# Design review: a minibinder against a Deinococcus membrane protein

Target, a Deinococcus membrane protein or possibly one domain of it: MQETLTVVRLLHEGKSWETIQKAVMEDDLFEQSNRTTRKNSFREIRRRLKNIPEAWWAEMLDASLDNKKIMNYLIVLQDNRLIREFMLEVVREKMLTLQQGVTRQDVRGFMERKRLESEEVRGWTESTIVRTSRNLLMMAVSAGVLEKSGDEHRITPPYISENIRNLLLKHHMRPLLLAVLDRSEA

Starting minibinder, 69 residues: SQDEEIIRLLSYLYWFIRILRASDGISEEEKDKLIEEAEKAEAILVDRKNIEAFEAQFQAIIKRFNETS

The site centred on target residues M95 to Q100, where a helix ran into a loop, together with I155, P157 and the stretch from L178 to S184. Binder helix 1 supplied most of the contacts, notably through Y12 and W15, while helix 3 covered target L96 and L98. All structures and binding effects described here were computed, not measured. Each mutant was made from the current lead, the best design up to that point, and compared with it.

## 1. S11D

Once S11D was introduced, the predicted interaction with the target weakened greatly. Binder S11, in helix 1, had rested against target P157, and the mutant could not be placed reliably. A charged carboxylate was probably costly to bury against a nonpolar proline ring. The starting design remained the current lead.

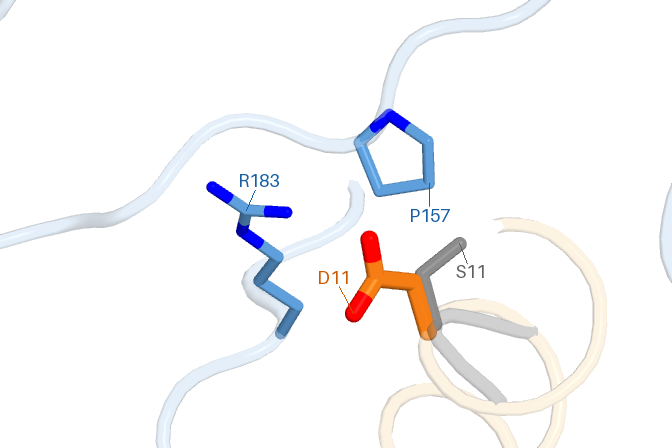
S11D overlaid on the earlier pose near target P157 and R183, with the old side chain gray, the new one orange and target residues blue. In every panel, a dashed line is a polar contact in that particular model; some don't hold up in repeat predictions, and the text doesn't count them.

## 2. Y12Q

According to the structural model, Y12Q sharply decreased binding. Binder Y12 had nestled among target M95, L98, Q99, I155 and P157 and hydrogen-bonded to the backbone of Q99 and Q100. With glutamine, no dependable binding mode emerged. Glutamine can form hydrogen bonds, but it likely lacked the reach and broad aromatic surface to fill this site. The swap was dropped.

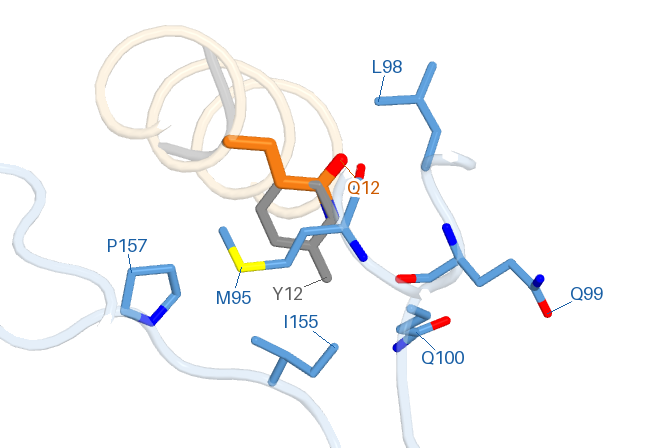
Y12Q overlaid on the earlier pose among target M95, L98, Q99, Q100, I155 and P157.

## 3. Y14P+R18N

The mutant evaluated was Y14P+R18N, and it was predicted to bind more tightly than the current lead. In helix 1, Y14 had only grazed target R183, whereas P14 packed against it. Binder R18 had formed a salt bridge with target D182 but also sat near the positive charge of R165. N18 instead hydrogen-bonded to the backbone of target D182 and S184, and binder W15 gained contact with D182.

Relief of charge repulsion and the new hydrogen bonds may have outweighed the lost salt bridge and the strain proline usually brings to a helix, though neither swap was tested alone. Both were carried forward.

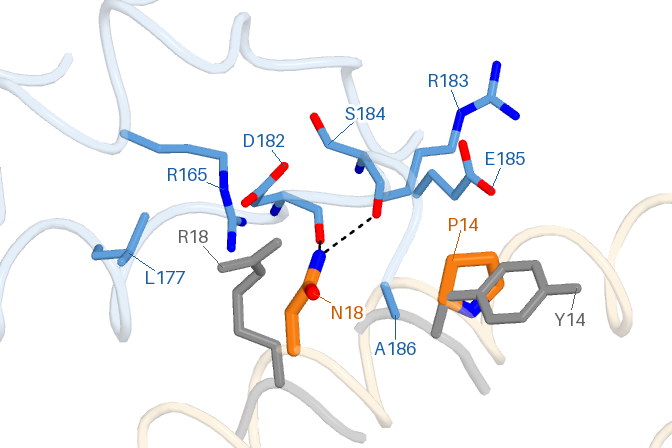
Y14P+R18N with target R165, L177 and D182 through A186.

## 4. A22L

In this binder, A22L boosted predicted binding. Binder A22, at the end of helix 1, had reached only target L178. Leucine lay against target R174, L177 and L178, and its backbone hydrogen-bonded to R174. The larger side chain apparently covered a hydrophobic patch that alanine had left partly open. This mutant became the current lead.

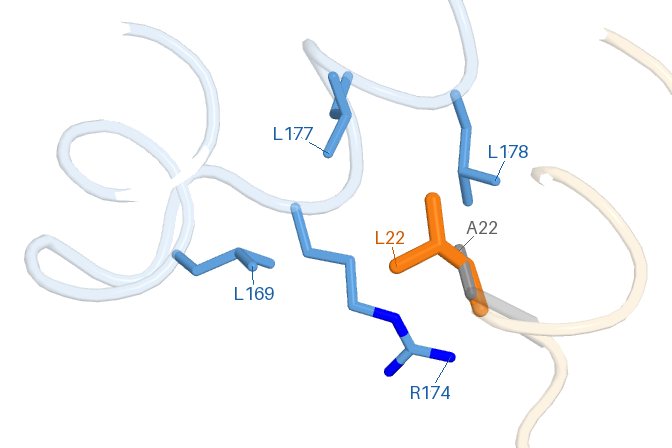
A22L with target L169, R174, L177 and L178.

## 5. L9A+R21M

Once L9A+R21M was introduced, the modelled interaction became far weaker. Binder L9 had leaned on target L98, and binder R21 had just brushed target A186. The mutant docked differently, with A9 against target E120 and M21 against target N40. Losing leucine's hydrophobic contact could have loosened the original arrangement, but the effects of these helix 1 swaps could not be separated. Neither was kept.

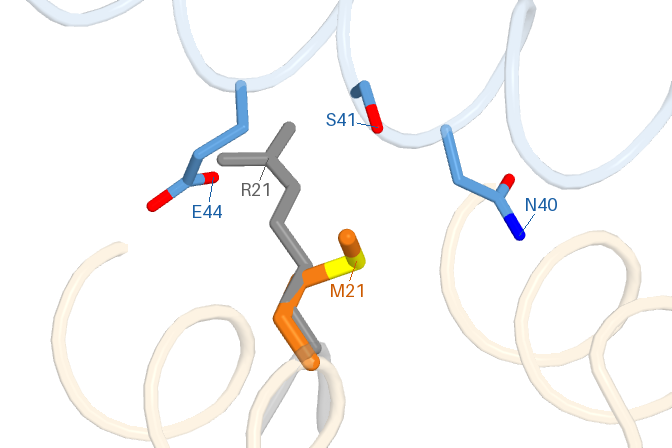
R21M near target N40, S41 and E44, with the old binder overlaid on the new pose.

## 6. L9I

According to the structural model, L9I greatly decreased binding. Binder L9 had met target L98, but the isoleucine mutant had no trustworthy placement. Isoleucine matches leucine in size yet branches closer to the backbone and is less favorable in a helix, so shape may have mattered here as well as hydrophobicity. L9 stayed.

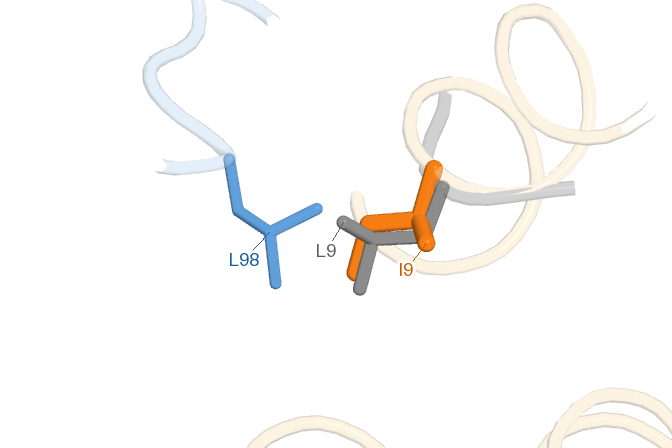
L9I overlaid on the earlier pose beside target L98.

## 7. R21N

The swap evaluated was R21N, and it gave a looser predicted binder than the current lead. The faint contact of binder R21 with target A186 gave way to no consistent contact at all. The binder also shifted, and its Y12 lost contact with target I155. So marginal a contact at position 21 did not readily explain the shift. R21 was retained.

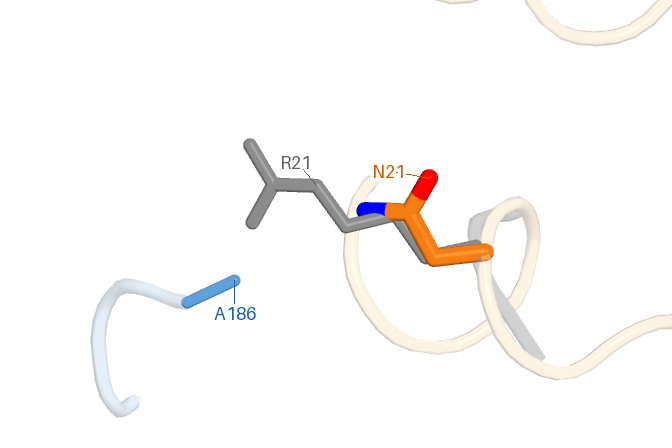
R21N beside target A186.

## 8. R8W+D24E

In this binder, R8W+D24E strongly reduced predicted binding. Binder R8, in helix 1, had hydrogen-bonded to the backbone of target L98 and lain along Q100. Tryptophan spread over target M95, L98, Q99, Q100 and R154 and bonded to the I155 backbone. In the loop after helix 1, E24 preserved the salt bridge that D24 had made with target R174 and added packing there.

Binder Y12, meanwhile, lost contact with target I155 and P157 and traded its hydrogen bond to the Q99 backbone for one to the M95 backbone. The bulky indole may have displaced it, although this pair did not isolate the cause. Both swaps were dropped.

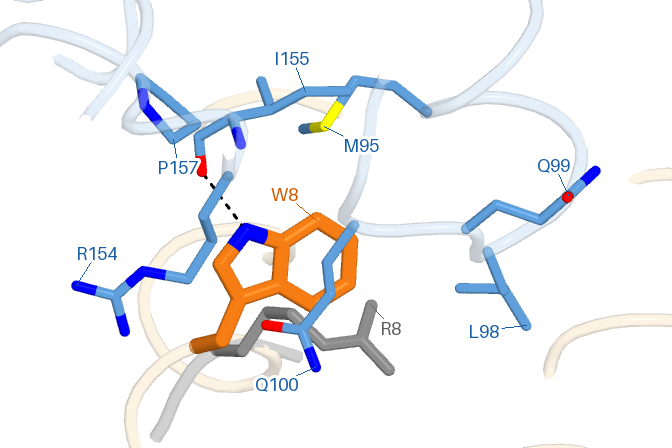
R8W with target M95, L98, Q99, Q100, R154, I155 and P157.

## 9. F54H+F58H

Once F54H+F58H was introduced, the computed interaction weakened severely. In helix 3, both phenylalanines had covered target L98, and F58 had also reached L96. The mutant could not be docked with confidence. Smaller, more polar histidines were presumably poor partners for these leucines, and might also have disturbed the binder's own packing. The current lead was unchanged.

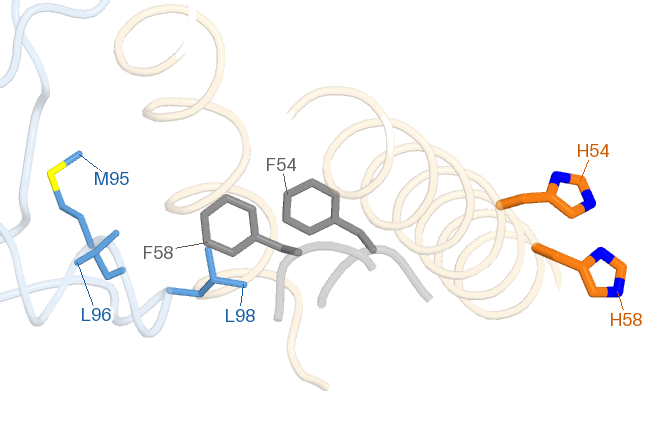
F54H+F58H overlaid on the earlier pose near target M95, L96 and L98.

## 10. R8W+N18Q

According to the structural model, R8W+N18Q decreased binding by a wide margin. Binder R8 had hydrogen-bonded to the backbone of target L98, and binder N18 to the backbone of target D182 and S184 as well as the D182 side chain. No reliable complex was obtained to show what replaced these contacts. Tryptophan's bulk and glutamine's extra methylene could each have upset the bonding geometry. Neither swap was kept.

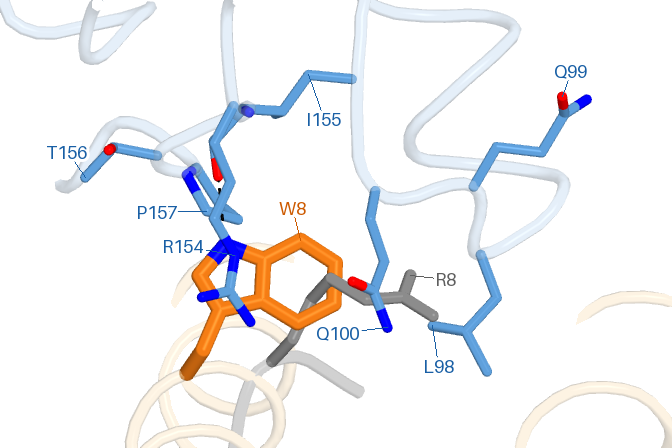
R8W with target L98 through Q100 and R154 through P157.

## 11. W15A+I19L+N66R

The combination evaluated was W15A+I19L+N66R, and the result was a tighter predicted binder than the current lead. Binder W15 had touched target R92, M95, L96, L181, D182 and R183, while the much smaller A15 kept M95 and R183 and added P157. One helical turn along, I19 had met target L178, whereas L19 took up R92 and L96. In helix 3, N66 had lacked a stable partner, and R66 formed a salt bridge with target E93.

Leucine seemingly took over part of the surface that tryptophan vacated while arginine extended the interface, but no swap could be credited individually. All three were carried forward.

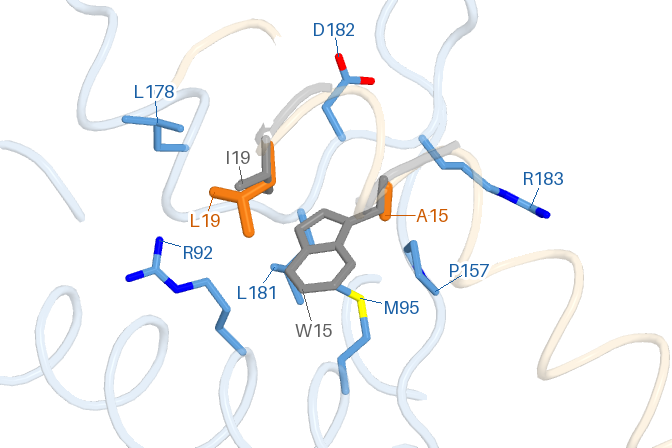
W15A+I19L with target R92, M95, P157, L178, L181, D182 and R183.

## 12. D24E+Q59L

In this binder, D24E+Q59L did not appreciably alter predicted binding. Binder E24 maintained the salt bridge to target R174. In helix 3, Q59 had only skimmed target L98, and L59 settled against T97 and L98, while binder R21 lost contact with target A186. These changes may have been minor or may have cancelled out. The current lead stood.

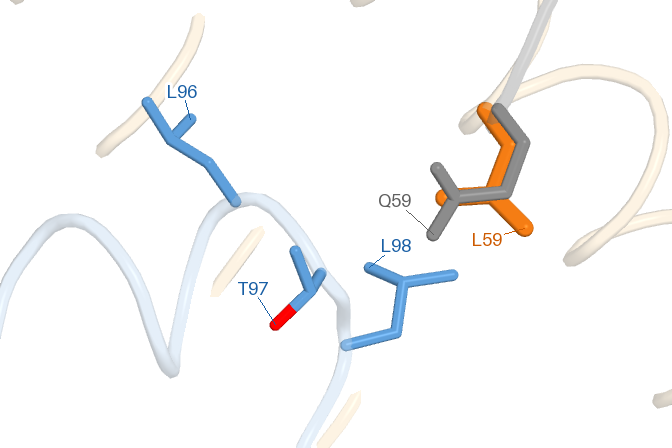
Q59L with target L96, T97 and L98.

## 13. D24E

Once D24E was introduced alone, the predicted interaction persisted essentially unaltered. Binder E24 again paired with target R174 and also lay against it, and binder N18 gained a hydrogen bond to target D182. The loop apparently accommodated either length of acidic side chain, with no clear benefit from the extra contacts. D24 was retained.

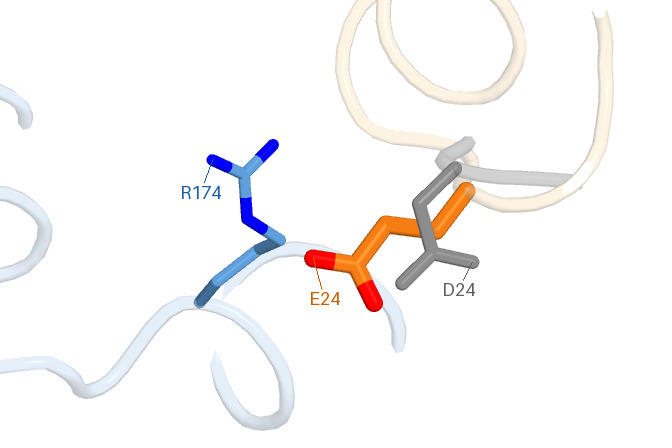
D24E beside target R174.

## 14. R8W

According to the structural model, R8W alone decreased binding. Binder R8 had hydrogen-bonded to the backbone of target L98 and Q99. Tryptophan covered target L98, Q99, Q100 and R154 without making those bonds. Binder F58 gained contact with target L96, but binder L9 and A15 lost target L98 and R183, respectively. Added aromatic packing seemed a poor exchange for arginine's hydrogen bonds and the fit of its neighbors. R8 stayed.

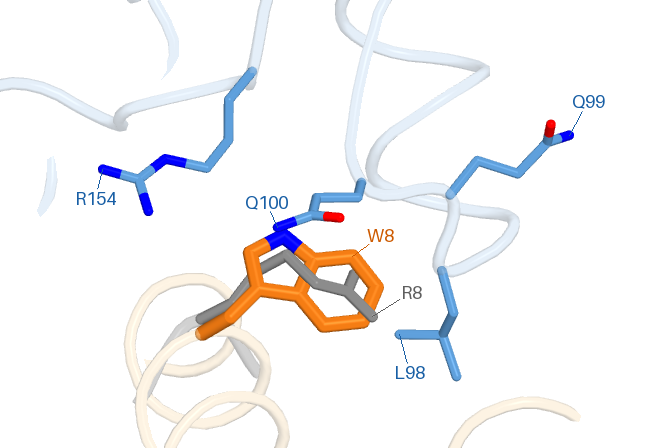
R8W with target L98, Q99, Q100 and R154.

## 15. R8W+S23T+Q59L

The mutant evaluated was R8W+S23T+Q59L, and it was predicted to bind far more loosely than the current lead. Binder W8 lay across target L98 to Q100 and R154 and bonded to the I155 backbone, but arginine's bonds were gone and binder L9 again lost target L98. Binder L59 met target T97 and L98, and binder R66 gained contact with target L96. In the loop, S23 had lightly brushed target R174, and T23 was similarly marginal against R174 and L178. R8W probably accounted for part of the loss, as it had been harmful alone. None of the swaps was kept.

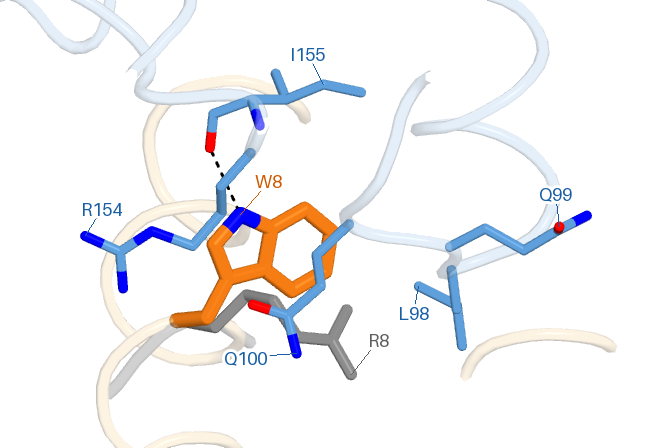
R8W with target L98, Q99, Q100, R154 and I155.

## 16. R8W+Q59L

In this binder, R8W+Q59L reduced predicted binding. Binder W8 contacted target Q99, Q100 and R154 and bonded to the backbone of I155 in place of L98 and Q99. Binder L59 and R66 made the same gains as in mutant 15, but L9 lost target L98, and Y12 lost its hydrogen bond to the target Q100 backbone. The drop was smaller than in mutant 15, suggesting that S23T had added a penalty there, which its sparse contacts did not explain. The pair was dropped.

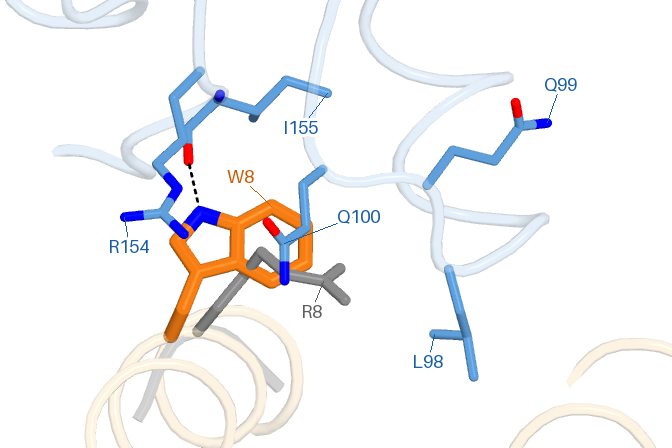
R8W beside target L98, Q99, Q100, R154 and I155.

## The final design and what the target wants

The best design was mutant 11, which carried Y14P+W15A+R18N+I19L+A22L+N66R. It was predicted to bind far better than the starting design, and its interface was modelled with confidence.

Final sequence: SQDEEIIRLLSYLPAFINLLRLSDGISEEEKDKLIEEAEKAEAILVDRKNIEAFEAQFQAIIKRFRETS

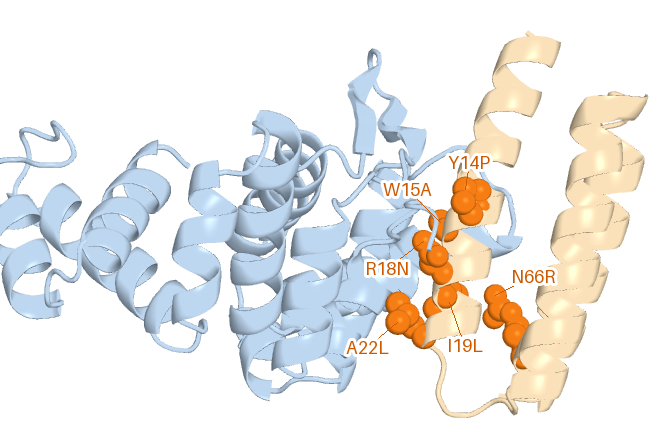
The final complex, with the target pale blue, the binder pale orange and side chains that differ from the start as orange spheres.

The predictions favored a binder that combined hydrophobic cover of target M95, L96 and L98 with hydrogen bonds to the target's loop backbone. Tyrosine at binder position 12 did both, and arginine at 8 bonded to the same loop. Binder L9, F16, L19, F54, F58 and I62 supplied nonpolar surface around target L96 and L98. At the other end of helix 1, the predictions favored leucine at 22 against target L177 and L178, and accepted either aspartate or glutamate at 24 opposite R174.

Other preferences emerged only in combination. Neutral N18, bonding to the backbone of target D182 and S184, came with binder P14. A small residue at 15 came with binder L19 and with R66, the partner of target E93.

The predictions argued against aspartate at 11, glutamine at 12, isoleucine at 9, asparagine at 21, paired histidines at 54 and 58, and the L9A+R21M combination. Every mutant with tryptophan at 8 was also predicted to bind less well, even where it touched more of the target, so added contact appeared worthwhile only when the existing packing and backbone hydrogen bonds around target L98 to Q100 survived.